Shaping a nanobody against a PRD domain

The target is a PRD domain-containing protein from Pasteurellaceae, and the sequence shown may be just one domain of it. The site is a mostly helical surface with some loop alongside, mixing hydrophobic patches with charged and polar residues. The binder is a nanobody, with three binding loops called CDR1, CDR2 and CDR3.

Target: MQRFEILYQAKMIDKPVLHLISQLRQQLLQSGIDCKMSQVEMLLTHLAMALMRIRQNNIETVGLDAQSMQEIQSSEVYPQLLAYHHNMLALIQAEFPDLVIPESENSYLIANWYSLSLIRADCFKPIVLS

Starting nanobody: QVQLVESGGGLVQAGGSLRLSCAASGNIFDFNDMGWYRQTPGSQRELVATIGMFDPLYAGNTNYVDSVKGRFTISGDNAKNTVYLQMSSLKPEDTAVYYCNLVLHRAFGLFPREYWGQGTQVTVSS

This is the structural model for those sequences.
């Protein structure tokens, strides 16, 4: 959290974004994901900066390419990845009820979940009972 | 769309100095590395120096090819989306077209997208 307090004091993010990051970080800890991992800090940093861009109407108009999205979507971790992503979108909706996440930005948010899954696949794979 | 604009090249005597600049325009998102490459006719483009510009809180890590260590310094200004190459003790073998490079990662460590400038000529006369 100290990292995001510094971003707030530097006026790079605002209080609603700081609050949302705190909520998501707590949920990741409850899921067993260490929030001091560099991949988690970068995922949260990307989310924070993306929310500021979207709210300032300064968005990336070109999303992740189709081949990269196909890699993510055909991954074994994709169902659980989507569960984490949808929970994050619910937190965003609660904090910013009228905010629309453009598909281009949505694709990069999904990609950052995928990046985390490559390091913590144990948190993203379904339990198979045989 | 990201565009890179180099400046600062030119003709200089051996032992002299030049400062190259590269400004990035467009939406530069979180995870990027910038650098300088150079190329002579008939040769492959070679790395000169890189700097990490991916984190607003951390000074970027730098890397140099051995032939320029101690003579060239790469630095960045995140507020201006600009990198600089300070070249000192220039030698005739430093003569090349210098290209700015940006590697923009669309997720941490993944899905890089690479951008190049048009290049700026550096000529070192003996």
């Amino acid at each position: 959290m100290q990292r995001f307090e510094i971003l707030y004091q530097a006026k790079m993010i605002d209080k609603p974004v700081l609050h949302l990051i705190s909520q998501l970080r707590q949920q990741l800890l409850q899921s067993g994901i260490d929030c001091k991992m560099s991949q988690v800090e970068m995922l949260l940093t990307h989310l924070a900066m993306a929310l500021m861009r979207i709210r300032q109407n300064n968005i990336e108009t070109v999303g992740l390419d189709a081949q990269s999205m196909q890699e993510i979507q055909s991954s074994e971790v994709y169902p659980q990845l989507l569960a984490y992503h949808h929970n994050m979108l619910a937190l965003i909706q609660a904090e910013f009820p009228d905010l629309v996440i453009p598909e281009s930005e949505n694709s990069y948010l999904i990609a950052n979940w995928y990046s985390l899954s490559l390091i913590r696949a144990d948190c993203f794979k379904p339990i198979v009972l045989s | 769309q990201v565009q890179l604009v180099e400046s600062g090249g030119g003709l200089v005597q051996a032992g002299g100095s030049l400062r190259l600049s590269c400004a990035a325009s467009g939406n530069i998102f979180d995870f990027n590395d910038m650098g300088w490459y150079r190329q002579t006719p008939g040769s492959q483009r070679e790395l000169v120096a890189t700097i990490g510009m991916f984190d607003p809180l951390y000074a970027g890590n730098t890397n140099y090819v051995d032939s320029v260590k101690g003579r060239f310094t790469i630095s960045g200004d995140n507020a201006k989306n600009t990198v600089y190459l300070q070249m000192s003790s220039l030698k005739p073998e430093d003569t090349a077209v210098y290209y700015c490079n940006l590697v923009l990662h669309r997720a941490f460590g993944l899905f890089p997208r690479e951008y190049w400038g048009q290049g700026t000529q550096v000529t070192v006369s003996s």

Every structure and outcome here is computed, with no affinity measured. Residues are numbered sequentially along each chain, without an antibody numbering scheme. Each candidate edits the running best nanobody and is compared with it.

The first candidate pairs N27D in CDR1 with L110P in CDR3. N27 grazes target I59 and E60, while L110 rests on target Y114, S115 and L118. As a result of these edits, much predicted affinity is lost, and both are dropped. No reliable pose emerges. Proline may distort the loop, or aspartate may repel E60, but the effects can't be separated.

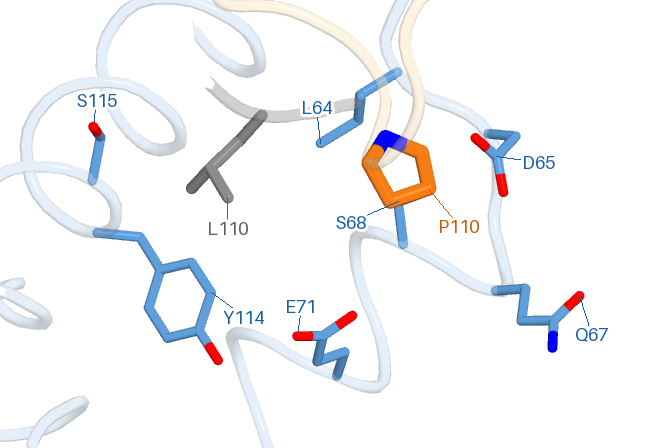
L110P laid onto the earlier pose near target Y114 and S115, with the old side chain gray, the new one orange and target residues blue. Throughout, dashed lines are the polar contacts of just the one model drawn; the text counts only contacts that most of the models share.

Next comes F108Y in CDR3. F108 lies against target Q39 and M42, and its backbone hydrogen-bonds to target N112 and S115. The thing to know about this edit is that it strengthens the predicted interaction, giving a new running best. Tyrosine keeps those contacts while the pose shifts: binder F31 reaches target T45, and the backbone of binder R106 bonds to target H46. The gain may come from this reseating, since the hydroxyl has no evident partner.

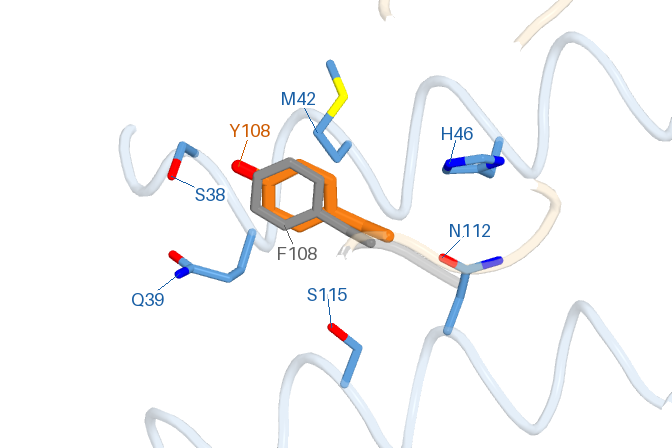
F108Y with target Q39, M42, N112 and S115.

L104K and R106L come together in CDR3. L104 only brushes target E60. R106 forms a salt bridge with E60 and packs against target Y108, but also sits near the like-charged target R53. Predicted affinity after the pair: improved, and both carry forward. K104 takes over the salt bridge, while L106 keeps the backbone hydrogen bonds and lies against E60 and Y108. Relocating the positive charge plausibly satisfies E60 with less repulsion from R53.

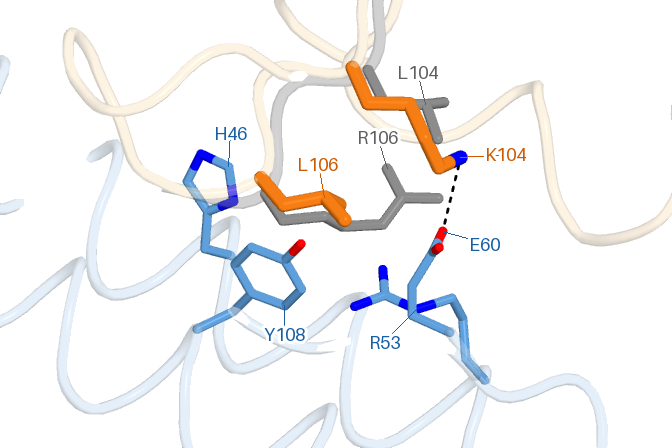
R106L and L104K with target H46, R53, E60 and Y108.

In CDR2, a candidate combines F54W and L57F. F54 skims target M42, and L57 sits on target R3 and I6. On a quick pass, the pair seems to hurt predicted binding badly, so it is set aside. W54 still only skims M42, while F57 spreads over target I6, L7, A10 and M12. Binder F31 loses target T45 and M49, suggesting that the added bulk unseats CDR1.

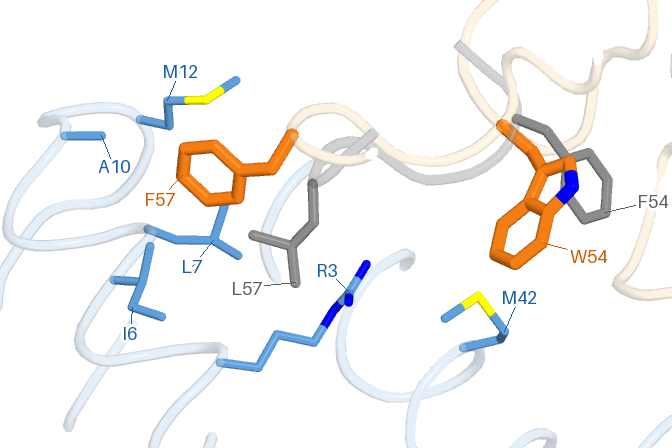
L57F and F54W with target I6, L7, A10, M12 and M42.

A107K changes a CDR3 alanine that rests on target A111. With this edit, predicted affinity falls steeply, and alanine stays. The model finds no dependable pose, perhaps because a long, charged side chain can't fit so close to the helix.

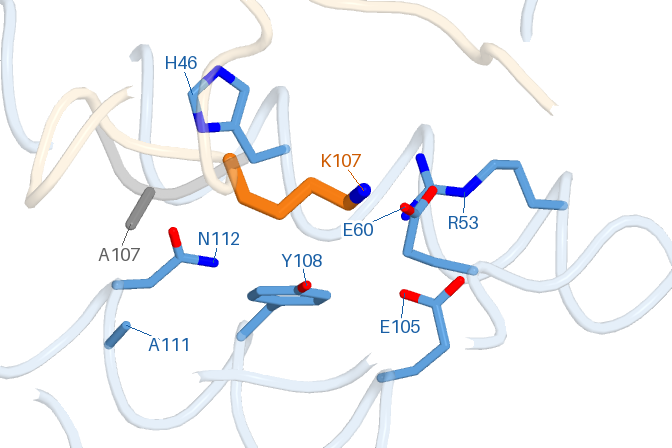
A107K with target Y108, A111 and N112.

Another candidate joins P56W in CDR2 to F111Y in CDR3. P56 lies on target T45 and M49, and F111 nestles among target L64, S68, E71, I72, A111 and Y114. These edits weaken the modelled interaction, and neither is kept. Y111 hydrogen-bonds to E71 but loses Y114. W56 leaves proline's contacts behind and just reaches target R3, whose salt bridge with binder D55 disappears. Disruption of CDR2 may outweigh the new bond.

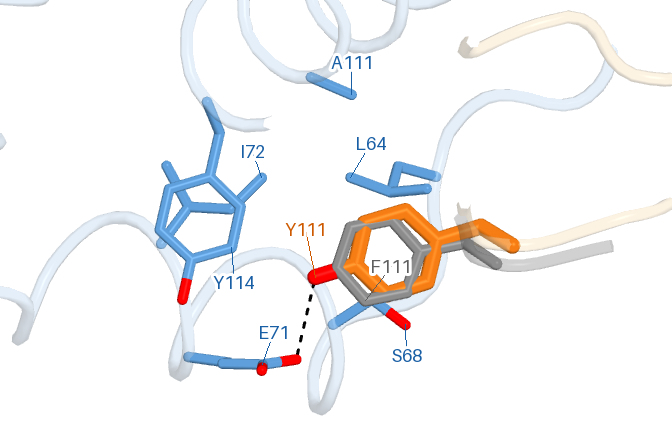
F111Y with target L64, S68, E71, I72, A111 and Y114.

M53S and F54Y also fall in CDR2, where M53 has no lasting target contact and F54 grazes target M42. Expected affinity after these edits: improved, making this the running best. Both positions stay as peripheral as before, though binder D55 now packs against M42. The contacts do little to explain the gain.

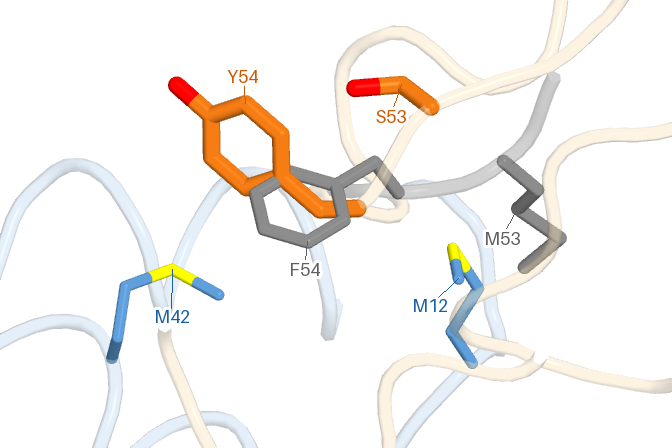
F54Y and M53S with target M12 and M42.

F31D replaces a CDR1 ring that covers target M42, T45, H46 and M49. At a glance, it seems to hurt predicted binding severely, and it is discarded. Aspartate makes only glancing contact with target H46 and R53. A short, charged group is probably a poor cover for this methionine-rich patch.

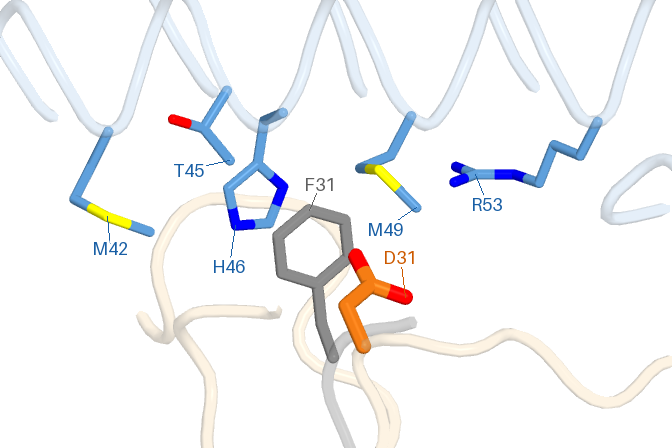
F31D with target M42, T45, H46, M49 and R53.

One candidate spans all three loops with F31I, D55E and K104R. F31 covers that same patch, D55 pairs with target R3 and touches M42, and K104 pairs with target E60. As a result of the edits, a great deal of computed affinity is lost, and none carries forward. Both salt bridges survive, but I31 holds only target H46, E55 loses M42, and R104 comes near the positive target R53. Any of these could contribute.

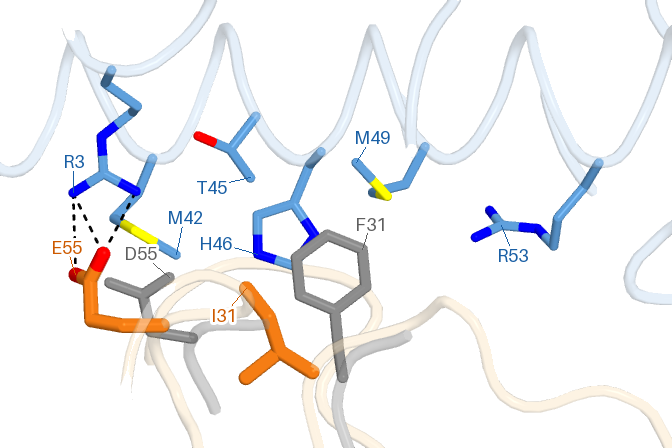
F31I and D55E with target R3, M42, T45, H46 and M49.

A107Q revisits the alanine against target A111. What matters about this edit is that it weakens the predicted interaction, so the running best stands. Glutamine still touches A111, but binder F111 loses target E71. Together with the lysine result, this suggests there is little room here, even for an uncharged side chain.

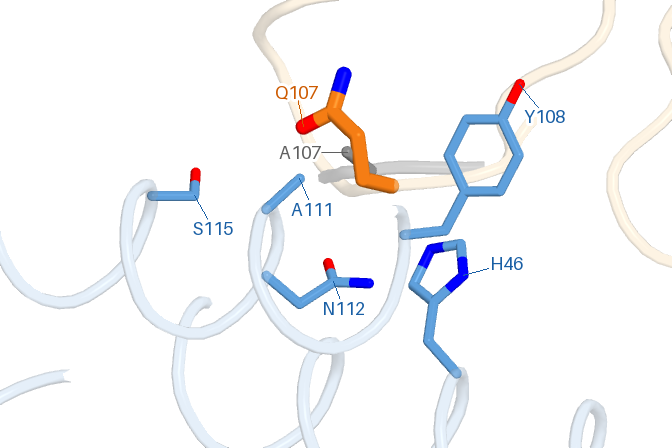
A107Q with target Y108, A111 and N112.

Next are N27Y in CDR1, and Y54Q and Y58K in CDR2. N27 brushes target N58 and I59, Y54 brushes target M42, and Y58 has no consistent contact. Predicted affinity after the trio: improved, and it becomes the running best. Y27 lies along target N58, I59 and E60 and hydrogen-bonds to the backbone of N58, while Q54 and K58 add no contacts. Tyrosine's longer reach is a plausible cause, though it is never tested alone.

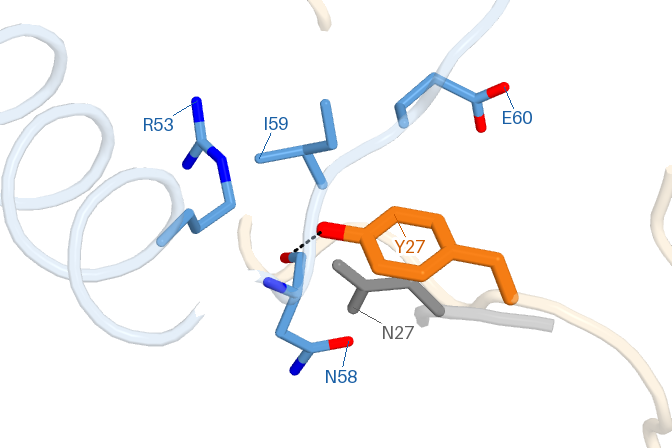
N27Y with target R53, N58, I59 and E60.

L57R in CDR2 is paired with F111L in CDR3. L57 rests on target R3, I6 and L7, and F111 fills its pocket between target L64, I72 and Y114. On a quick read, the pair seems very damaging to predicted binding, and it is dropped. There is no trustworthy pose to inspect. Arginine could repel R3, and leucine could underfill the pocket.

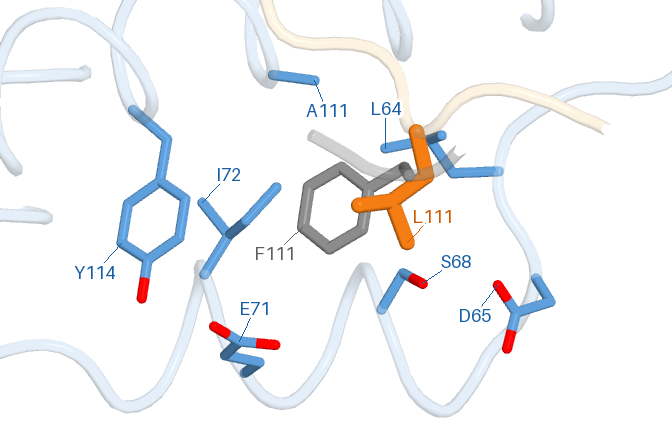
F111L laid onto the earlier pose, with target L64, S68, E71, I72 and Y114.

D55I changes the CDR2 aspartate that pairs with target R3 and touches target M42. As a result, predicted affinity drops sharply, and aspartate stays. Isoleucine packs against R3 but can't complement its charge, and binder Y27 loses its hydrogen bond to target N58. The salt bridge probably helps hold the whole pose.

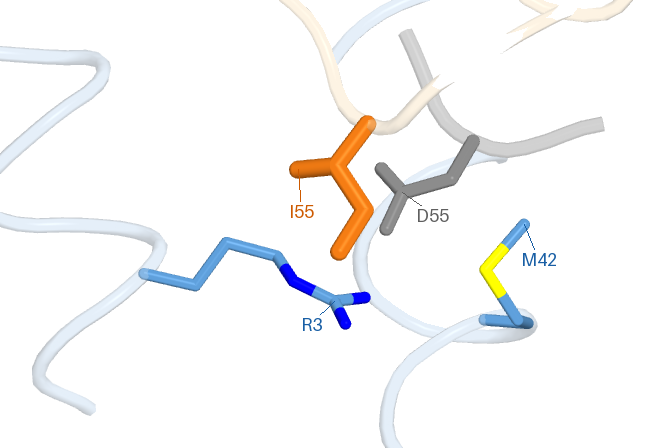
D55I with target R3 and M42.

F111V alters just the CDR3 ring that reaches target L64, I72, Y114 and their neighbors. The point about this edit is that it weakens the modelled interaction, so it isn't kept. Valine makes no lasting contact, and adjacent binder L110 slips off target Y114 and L118. Valine seems too short to fill the pocket.

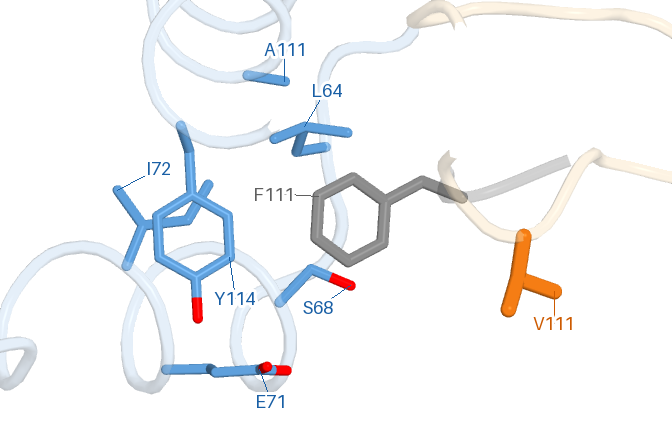
F111V with target L64, S68, E71, I72, A111 and Y114.

F31Y and F111I change the CDR1 ring on the target's M42 patch and the CDR3 ring in its L64 pocket. Predicted affinity after both: greatly reduced, leaving the running best in place. Y31 keeps target H46 and M49 but loses M42 and T45, and I111 has no stable contact. Poorer packing at either site could be responsible.

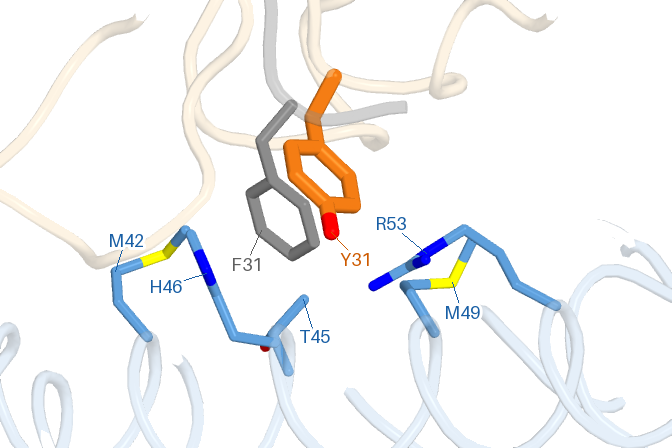
F31Y with target M42, T45, H46, M49 and R53.

The overall best design carries N27Y, M53S, F54Q, Y58K, L104K, R106L and F108Y. It is predicted to bind far better than the start, with a confidently modelled interface.

Final nanobody: QVQLVESGGGLVQAGGSLRLSCAASGYIFDFNDMGWYRQTPGSQRELVATIGSQDPLKAGNTNYVDSVKGRFTISGDNAKNTVYLQMSSLKPEDTAVYYCNLVKHLAYGLFPREYWGQGTQVTVSS

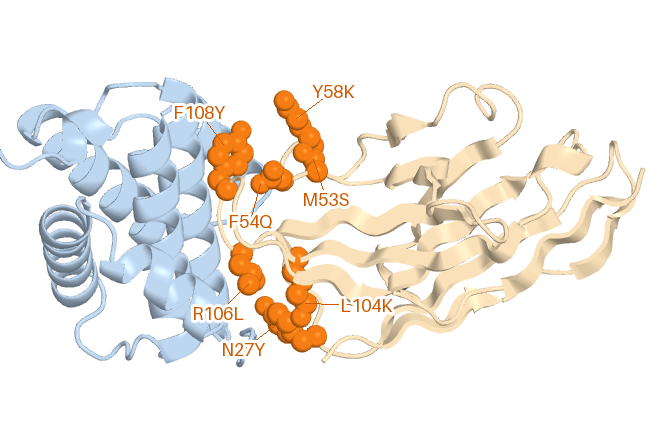
The final complex, with the target pale blue, the binder pale orange and side chains that differ from the start as orange spheres.

The predictions favor phenylalanine at two binder anchors: position 31 on target M42, T45, H46 and M49, and position 111 among target L64, I72 and Y114. They prefer tyrosine at 108 against target Q39 and M42, and a small alanine at 107 against target A111. The best design also has tyrosine at 27 along the target's N58 loop, proline at 56 and leucines at 57, 106 and 110, though none of these is tested in isolation.

Around that packing, the predictions favor complementary charges, with binder D55 meeting target R3, binder D30 meeting target R53, and binder K104 and R113 meeting target E60. They argue against charge at 31, long side chains at 107, a small side chain at 111 and losing the acid at 55. Less certainly, they also discourage extra bulk at 56 and 57 and positive charge near target R53.